The target was an ATP-dependent DNA ligase from Robinsoniella, or possibly one domain of it. The site combined two helical segments, a strand and neighbouring loops, with a mix of nonpolar, polar and charged side chains.

Target sequence: MANEEYIVTGYIYKVRNIYSLVLGRYRNGRLLYKGHITLGVSAGVIKTLVPTGRNPFSILPKGNENAIWVAHQVCTVEYIPNTKGAMRQPVFKGMRLDVYPEEVEE

Starting 75-residue minibinder: MKKRLKRARKELKKVAEKILKELKPDPNYKIKAKVAGVEKESKDTYYGYVVIILYDKNGEIVFVIAYEVKVILKN

Backbone model:
């Protein structure tokens, strides 16, 4: 199991009380889109986010047309790494108040 | 730039701690603060959000308040 930090940049309402967080990481000072995390994300977490209305990515990533962009925070995601480094079975493990978004790099 | 962002975040954390002390919540409630979204606005000016979260005795969120805070770093 891997536990890695990701920047929370926004959220998306899916259905009922299901929300996804929009993830990012820096590479050479540029914010890269890293997909979504849904499992383990509670409505309580969403309530603590601060909407800013500002898309932080240079272009709108596909599948994020309805994203609510937020003031950046850091979270931990637990997953099974595959041979390509992608996340298998990712689970949101909580917000990391002790980690700075600008330090979260690929 | 990362160094100055870290300094700004530390100043926002101090603001958060001061606000928590001044609120003096009812003992049956839990209150937390966090800092979010720290960014540069101009040469010496940074801004971010101090987020105050109040939980009831059952752990349910009662309210969330966000303060936009500006920090001036003069070196």
């Amino acid at each position: 199991m891997a536990n890695e930090e990701y920047i929370v940049t926004g959220y998306i309402y899916k259905v009922r009380n299901i929300y996804s967080l929009v993830l990012g990481r820096y590479r050479n000072g540029r914010l890269l889109y890293k997909g979504h995390i849904t499992l383990g994300v509670s409505a309580g977490v969403i309530k603590t986010l601060v909407p800013t209305g500002r898309n932080p990515f240079s272009i709108l990533p596909k599948g994020n047309e309805n994203a609510i962009w937020v003031a950046h925070q850091v979270c931990t995601v637990e997953y099974i790494p595959n041979t390509k480094g992608a996340m298998r079975q990712p689970v949101f493990k909580g917000m990391r108040l002790d980690v700075y978004p600008e330090e979260v790099e690929e | 730039m990362k160094k100055r962002l870290k300094r700004a975040r530390k100043e926002l954390k101090k603001v958060a701690e001061k606000i928590l002390k001044e609120l003096k919540p009812d003992p049956n409630y839990k209150i937390k603060a966090k800092v979010a979204g720290v960014e540069k606005e101009s040469k010496d000016t940074y801004y971010g959000y101090v987020v105050i979260i109040l939980y009831d005795k059952n752990g349910e969120i009662v309210f969330v308040i966000a303060y936009e805070v500006k920090v001036i770093l003069k070196n």

All structures and binding outcomes here were computed, and none was measured. Each candidate made replacements in the parent, meaning the best binder so far, and only improvements were carried forward.

## Candidate 1: A36K

Binder Ala36, on the first strand, rested against target Gln73. Against the parent, A36K was predicted to make a far poorer binder. No reliable bound arrangement emerged, suggesting that a long, charged side chain did not fit where a methyl group had.

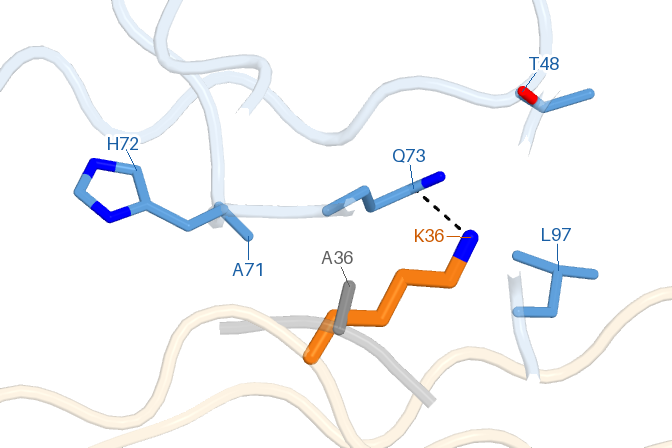
A36K beside target Thr48, Ala71, His72, Gln73 and Leu97, with the old side chain gray, the new one orange and target residues blue. Throughout, dashed lines are the polar contacts of just the one model drawn; the text goes by what most predictions agree on, which may be fewer bonds.

## Candidate 2: A36V and I53R

Binder Ala36 touched target Gln73, while binder Ile53, on the third strand, touched target Thr48. With A36V and I53R, the modelled binder held the target far less firmly. Its placement became uncertain. Crowding by the branched valine or burial of the arginine's charge could have been responsible.

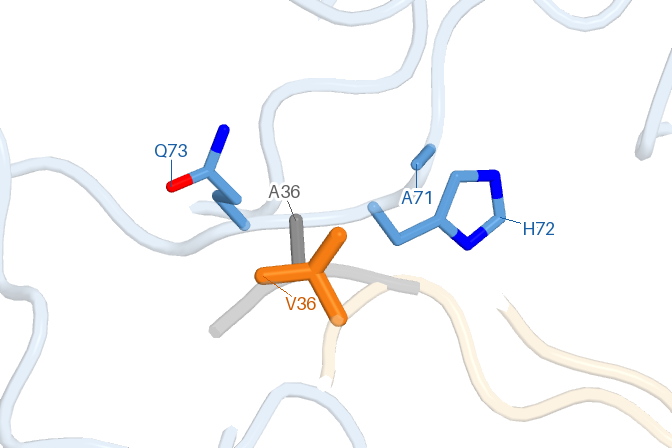
A36V with target Ala71, His72 and Gln73.

## Candidate 3: K10E and K34R

Lys10, on the binder's helix, had no stable partner. Lys34, on its first strand, hydrogen-bonded to target Thr48 and Gln73 and leaned on Leu97. For predicted binding, K10E with K34R was beneficial, and both were kept.

Binder Glu10 and Lys13 gained hydrogen bonds to target Tyr100, and binder Arg9 reached target Pro101. The new Arg34 retained target Thr48 and Leu97, although binder Val35 lost its backbone hydrogen bond to target Gln73. A carboxylate suits a tyrosine hydroxyl, so better anchoring of the helix was plausible, but neither replacement was tested alone.

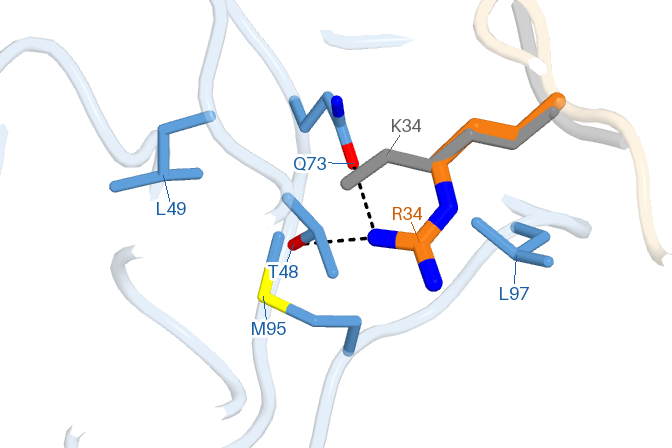
K34R with target Thr48, Gln73, Met95 and Leu97.

## Candidate 4: L5I and A66I

Leu5, on the binder's helix, lay against target Glu102, and Ala66, on its fourth strand, against target Val50. One would expect the L5I and A66I variant to bind more tightly, so it became the parent.

Ile5 only grazed target Glu102, while Ile66 kept the contact with target Val50. Binder Lys2 gained contacts with target Glu102, including a backbone hydrogen bond, and binder Arg34 reached target Met95. The larger Ile66 may have covered the nonpolar surface better, though its share could not be separated.

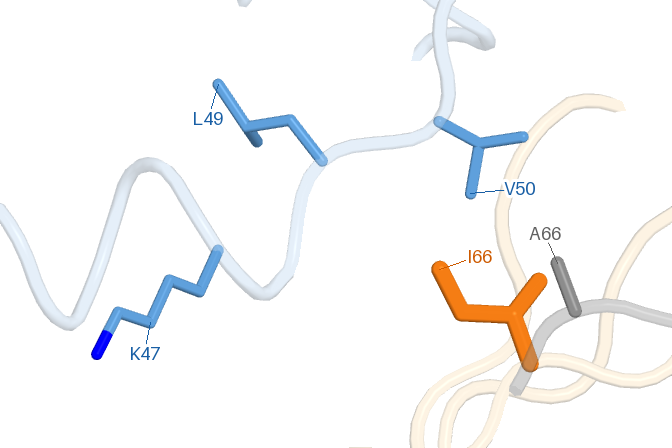
A66I with target Lys47, Leu49 and Val50.

## Candidate 5: K2R and V51L

The binder's helical Lys2 formed a salt bridge with target Glu105 and contacted Glu102, while its third-strand Val51 touched target Thr48. K2R with V51L was predicted to leave binding about unchanged, and the parent stayed.

Arg2 kept a hydrogen bond to the backbone of target Glu102 but lost the salt bridge. Leu51 still met target Thr48, probably doing much the same job as valine.

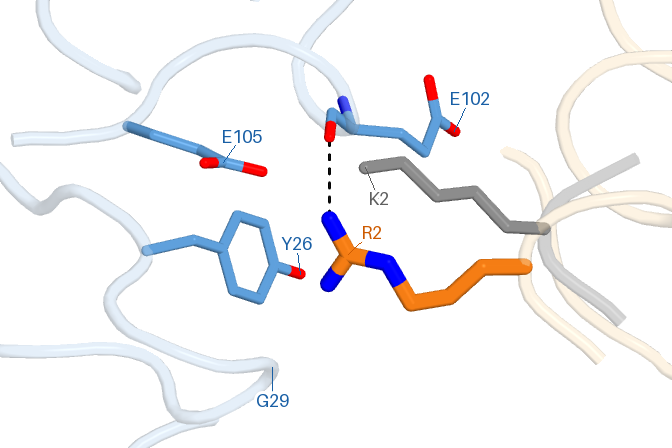
K2R with target Tyr26, Gly29, Glu102 and Glu105.

## Candidate 6: V51H

Binder Val51, which lay against target Thr48, was now replaced alone. With V51H, the binder was predicted to hold the target much less firmly. No dependable complex was obtained. A rigid, polar ring presumably suited this spot less than the aliphatic valine or leucine.

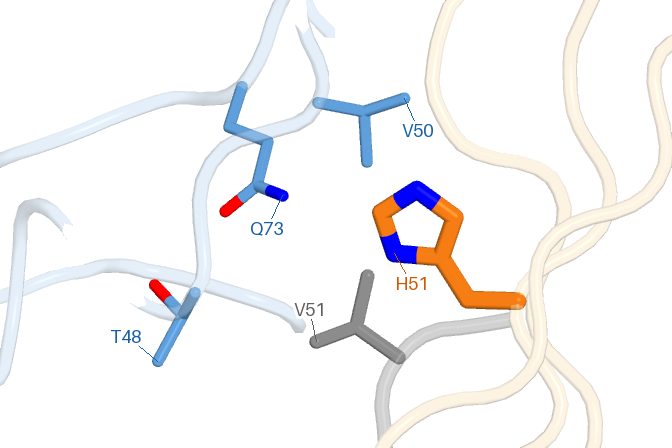
V51H with target Thr48, Val50 and Gln73.

## Candidate 7: E10K and R34K

Binder Glu10 hydrogen-bonded to target Tyr100. Binder Arg34 by now bonded to target Thr48 and Gln73 and lay across Met95 and Leu97. For computed binding, E10K with R34K was very harmful.

With both original lysines restored, the binder could not be placed reliably. This supported the value of the pair, perhaps through glutamate's ability to accept hydrogen bonds and arginine's broad guanidinium group, without showing which mattered more.

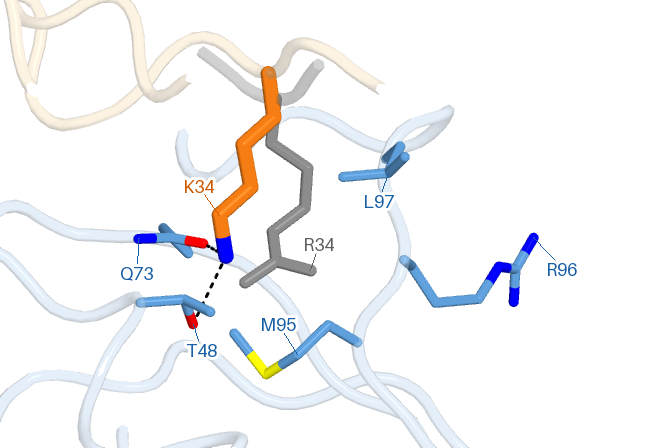
R34K with target Thr48, Gln73, Met95 and Leu97.

## Candidate 8: A36N and E39Q

Binder Ala36 met target Gln73, and binder Glu39, on the second strand, formed a salt bridge with target Arg54. The A36N and E39Q variant was expected to bind far more weakly than the parent.

Its contacts could not be assigned. Asparagine added bulk where lysine and valine had also accompanied large losses, and glutamine removed the salt bridge's negative charge, so either could have hurt.

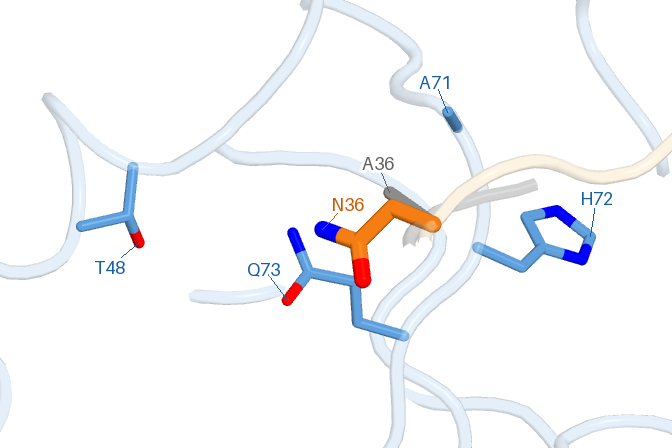
A36N, overlaid on the earlier design's pose, with target Thr48, Ala71, His72 and Gln73.

## Candidate 9: E10D and V51R

Binder Glu10 bonded to target Tyr100, and binder Val51 touched target Thr48. E10D with V51R was predicted to give a much poorer binder, with no trustworthy docking geometry. Like histidine, arginine may have been too polar and bulky at position 51, though the shorter aspartate might also have fallen short of the tyrosine.

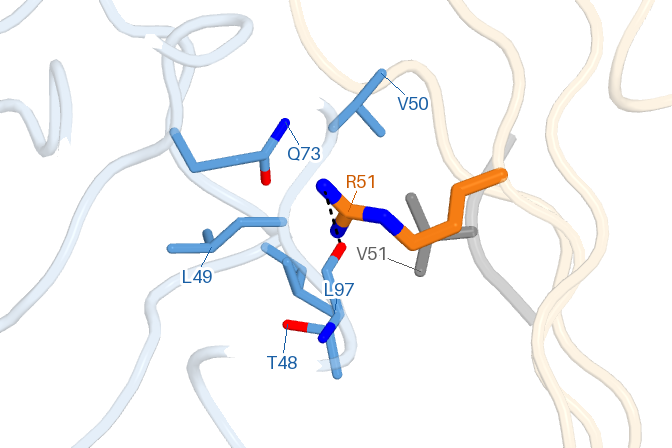
V51R with target Thr48, Leu49, Val50, Gln73 and Leu97.

## Candidate 10: K32Q

Lys32, on the binder's first strand, only brushed target Leu97. With K32Q, the modelled binder held the target more firmly, and the replacement was carried forward.

Gln32 settled against target Leu97, and binder Lys6 gained packing with target Glu103. A neutral amide was probably easier than a charged amine to place beside leucine.

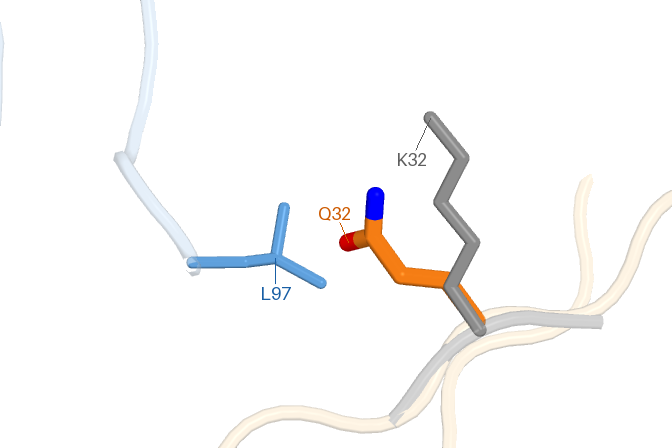
K32Q beside target Leu97.

## Candidate 11: K13E and V35I

The binder's helical Lys13 lay along target Tyr100 and hydrogen-bonded to it, while its first-strand Val35 grazed target Gln73. For predicted binding, K13E with V35I was essentially inconsequential, and neither was kept.

Glu13 only skimmed target Tyr100, and Ile35 skimmed target His72 and Gln73. Binder Ile5, Lys6 and Glu10 also lost contacts with target Glu102, Glu103 and Tyr100, respectively. The contacts did not explain why these losses cost so little.

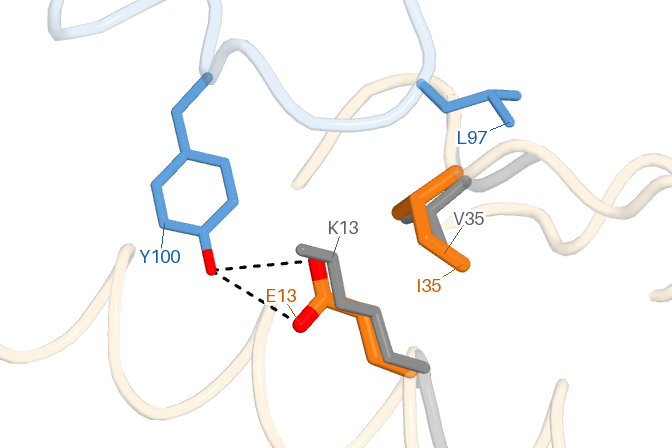
K13E and V35I with target Leu97 and Tyr100.

## Candidate 12: P25V and I61V

Both positions lay in binder loops, where Pro25 had no lasting target contact and Ile61 touched target Gly44. One would expect the P25V and I61V variant to bind more tightly, and it became the parent.

Val25 still had no steady partner, and Val61 still met target Gly44. A subtle change in loop shape was possible, but the contacts offered no explanation.

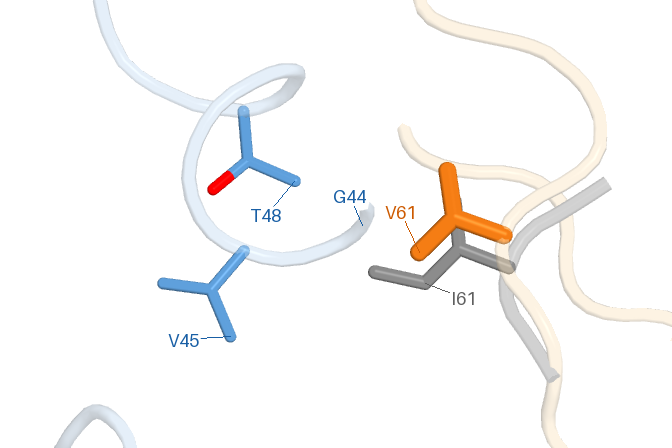
I61V with target Gly44, Val45 and Thr48.

## Candidate 13: T45L and N58K

Neither binder Thr45, on the third strand, nor binder Asn58, in a loop, consistently touched the target. T45L with N58K was predicted to leave the binder about as good as the parent, which stayed. The new side chains also lay outside the interface, probably explaining the tolerance, although binder Lys13 lost its hydrogen bond to target Tyr100.

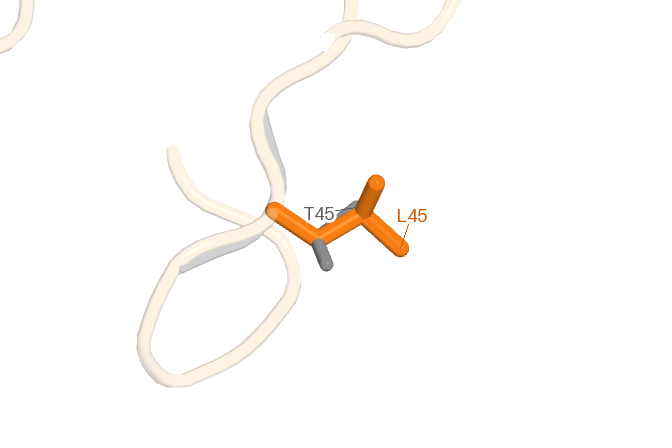
T45L, with no target residue near enough to draw.

## Candidate 14: K40R and T45L

Binder Lys40, on the second strand, lacked a steady target partner, as did binder Thr45. With K40R and T45L, the modelled binder held the target about as firmly, and neither was kept. The new residues gained no partners, and the loss of packing between binder Lys6 and target Tyr100 apparently mattered little.

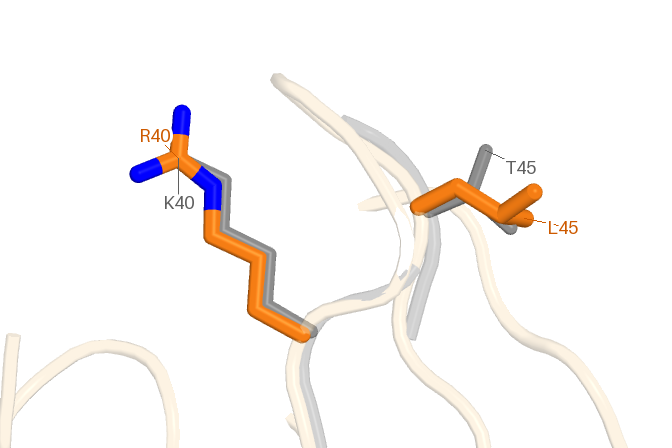
K40R and T45L, with no target residue within drawing range.

## Candidate 15: E22S and I65K

Glu22, on the binder's helix, and Ile65, on its fourth strand, made no persistent target contacts. For computed binding, E22S with I65K made little difference, so the parent remained. Ser22 and Lys65 did not engage the target either, which likely made the charge changes tolerable.

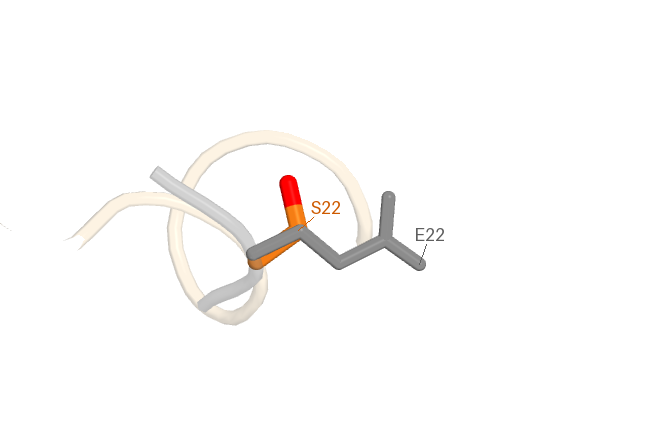
E22S, with no target residue close enough to show.

## Candidate 16: I31V and Q32K

On the binder's first strand, Ile31 had no regular partner and Gln32 rested on target Leu97. The I31V and Q32K variant was expected to bind more weakly than the parent and was dropped.

Lys32 lost the leucine contact, and binder Ala36 lost its packing with target Ala71. Since K32Q alone had helped, its reversal was the likelier cause.

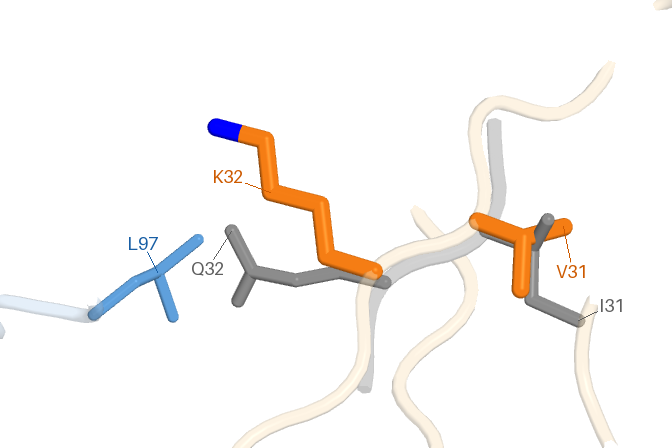
Q32K and I31V with target Leu97.

## Candidate 17: Y49R

Tyr49, on the binder's third strand, covered target Val50 and Ala71. Against the parent, Y49R was predicted to make a far poorer binder.

Arg49 retained only target Val50. Binder Ala36 lost target Ala71, and binder Lys6 and Lys13 lost contacts with target Tyr100. The aromatic ring probably seated the binder on this nonpolar patch in a way that a flexible, charged chain could not.

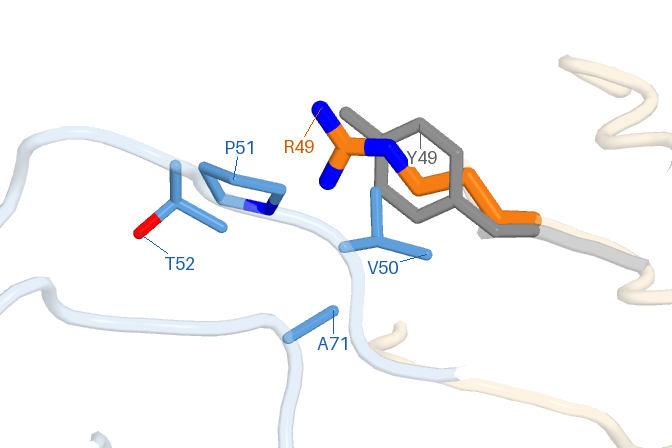
Y49R with target Val50, Pro51, Thr52 and Ala71.

## The resulting design

The best design was candidate 12, carrying L5I, K10E, P25V, K32Q, K34R, I61V and A66I. It was predicted to bind far better than the start, with a confidently modelled interface.

Final sequence: MKKRIKRAREELKKVAEKILKELKVDPNYKIQARVAGVEKESKDTYYGYVVIILYDKNGEVVFVIIYEVKVILKN

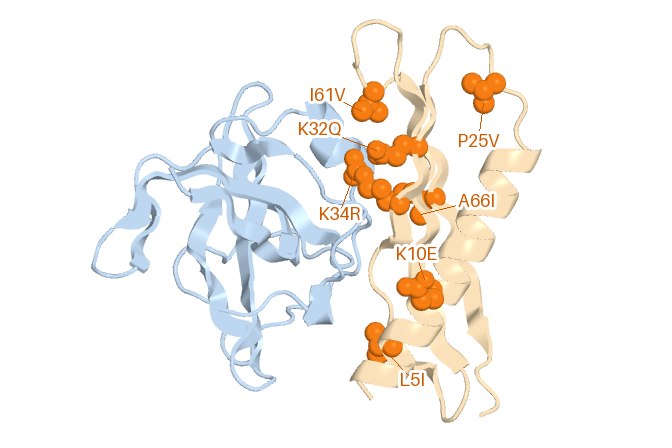
The final complex, with the target pale blue, the binder pale orange and side chains that differ from the start as orange spheres.

## What this target wanted

On the binder's sheet, the predictions favored aliphatic residues at 51, 53, 64 and 66 over target Thr48 and Val50, with aromatic Tyr49 alongside. They favored a small Ala36 against target Ala71 and Gln73, next to the backbone hydrogen bond between binder Gly37 and target His72. Near target Leu97, they preferred neutral Gln32, plus Arg34, whose benefit was seen only together with Glu10.

The binder's helix offered Glu10 to target Tyr100, while its Lys2, Lys6 and Arg9 paired with target Glu105, Glu103 and Glu102. Binder Glu39 and Tyr47 engaged target Arg54. None of these polar pairings was tested in isolation, and several helix contacts appeared dispensable.

The predictions argued against enlarging binder position 36, placing histidine or arginine at 51, trading Tyr49 for arginine, or restoring lysine at 32 or at 10 and 34 together.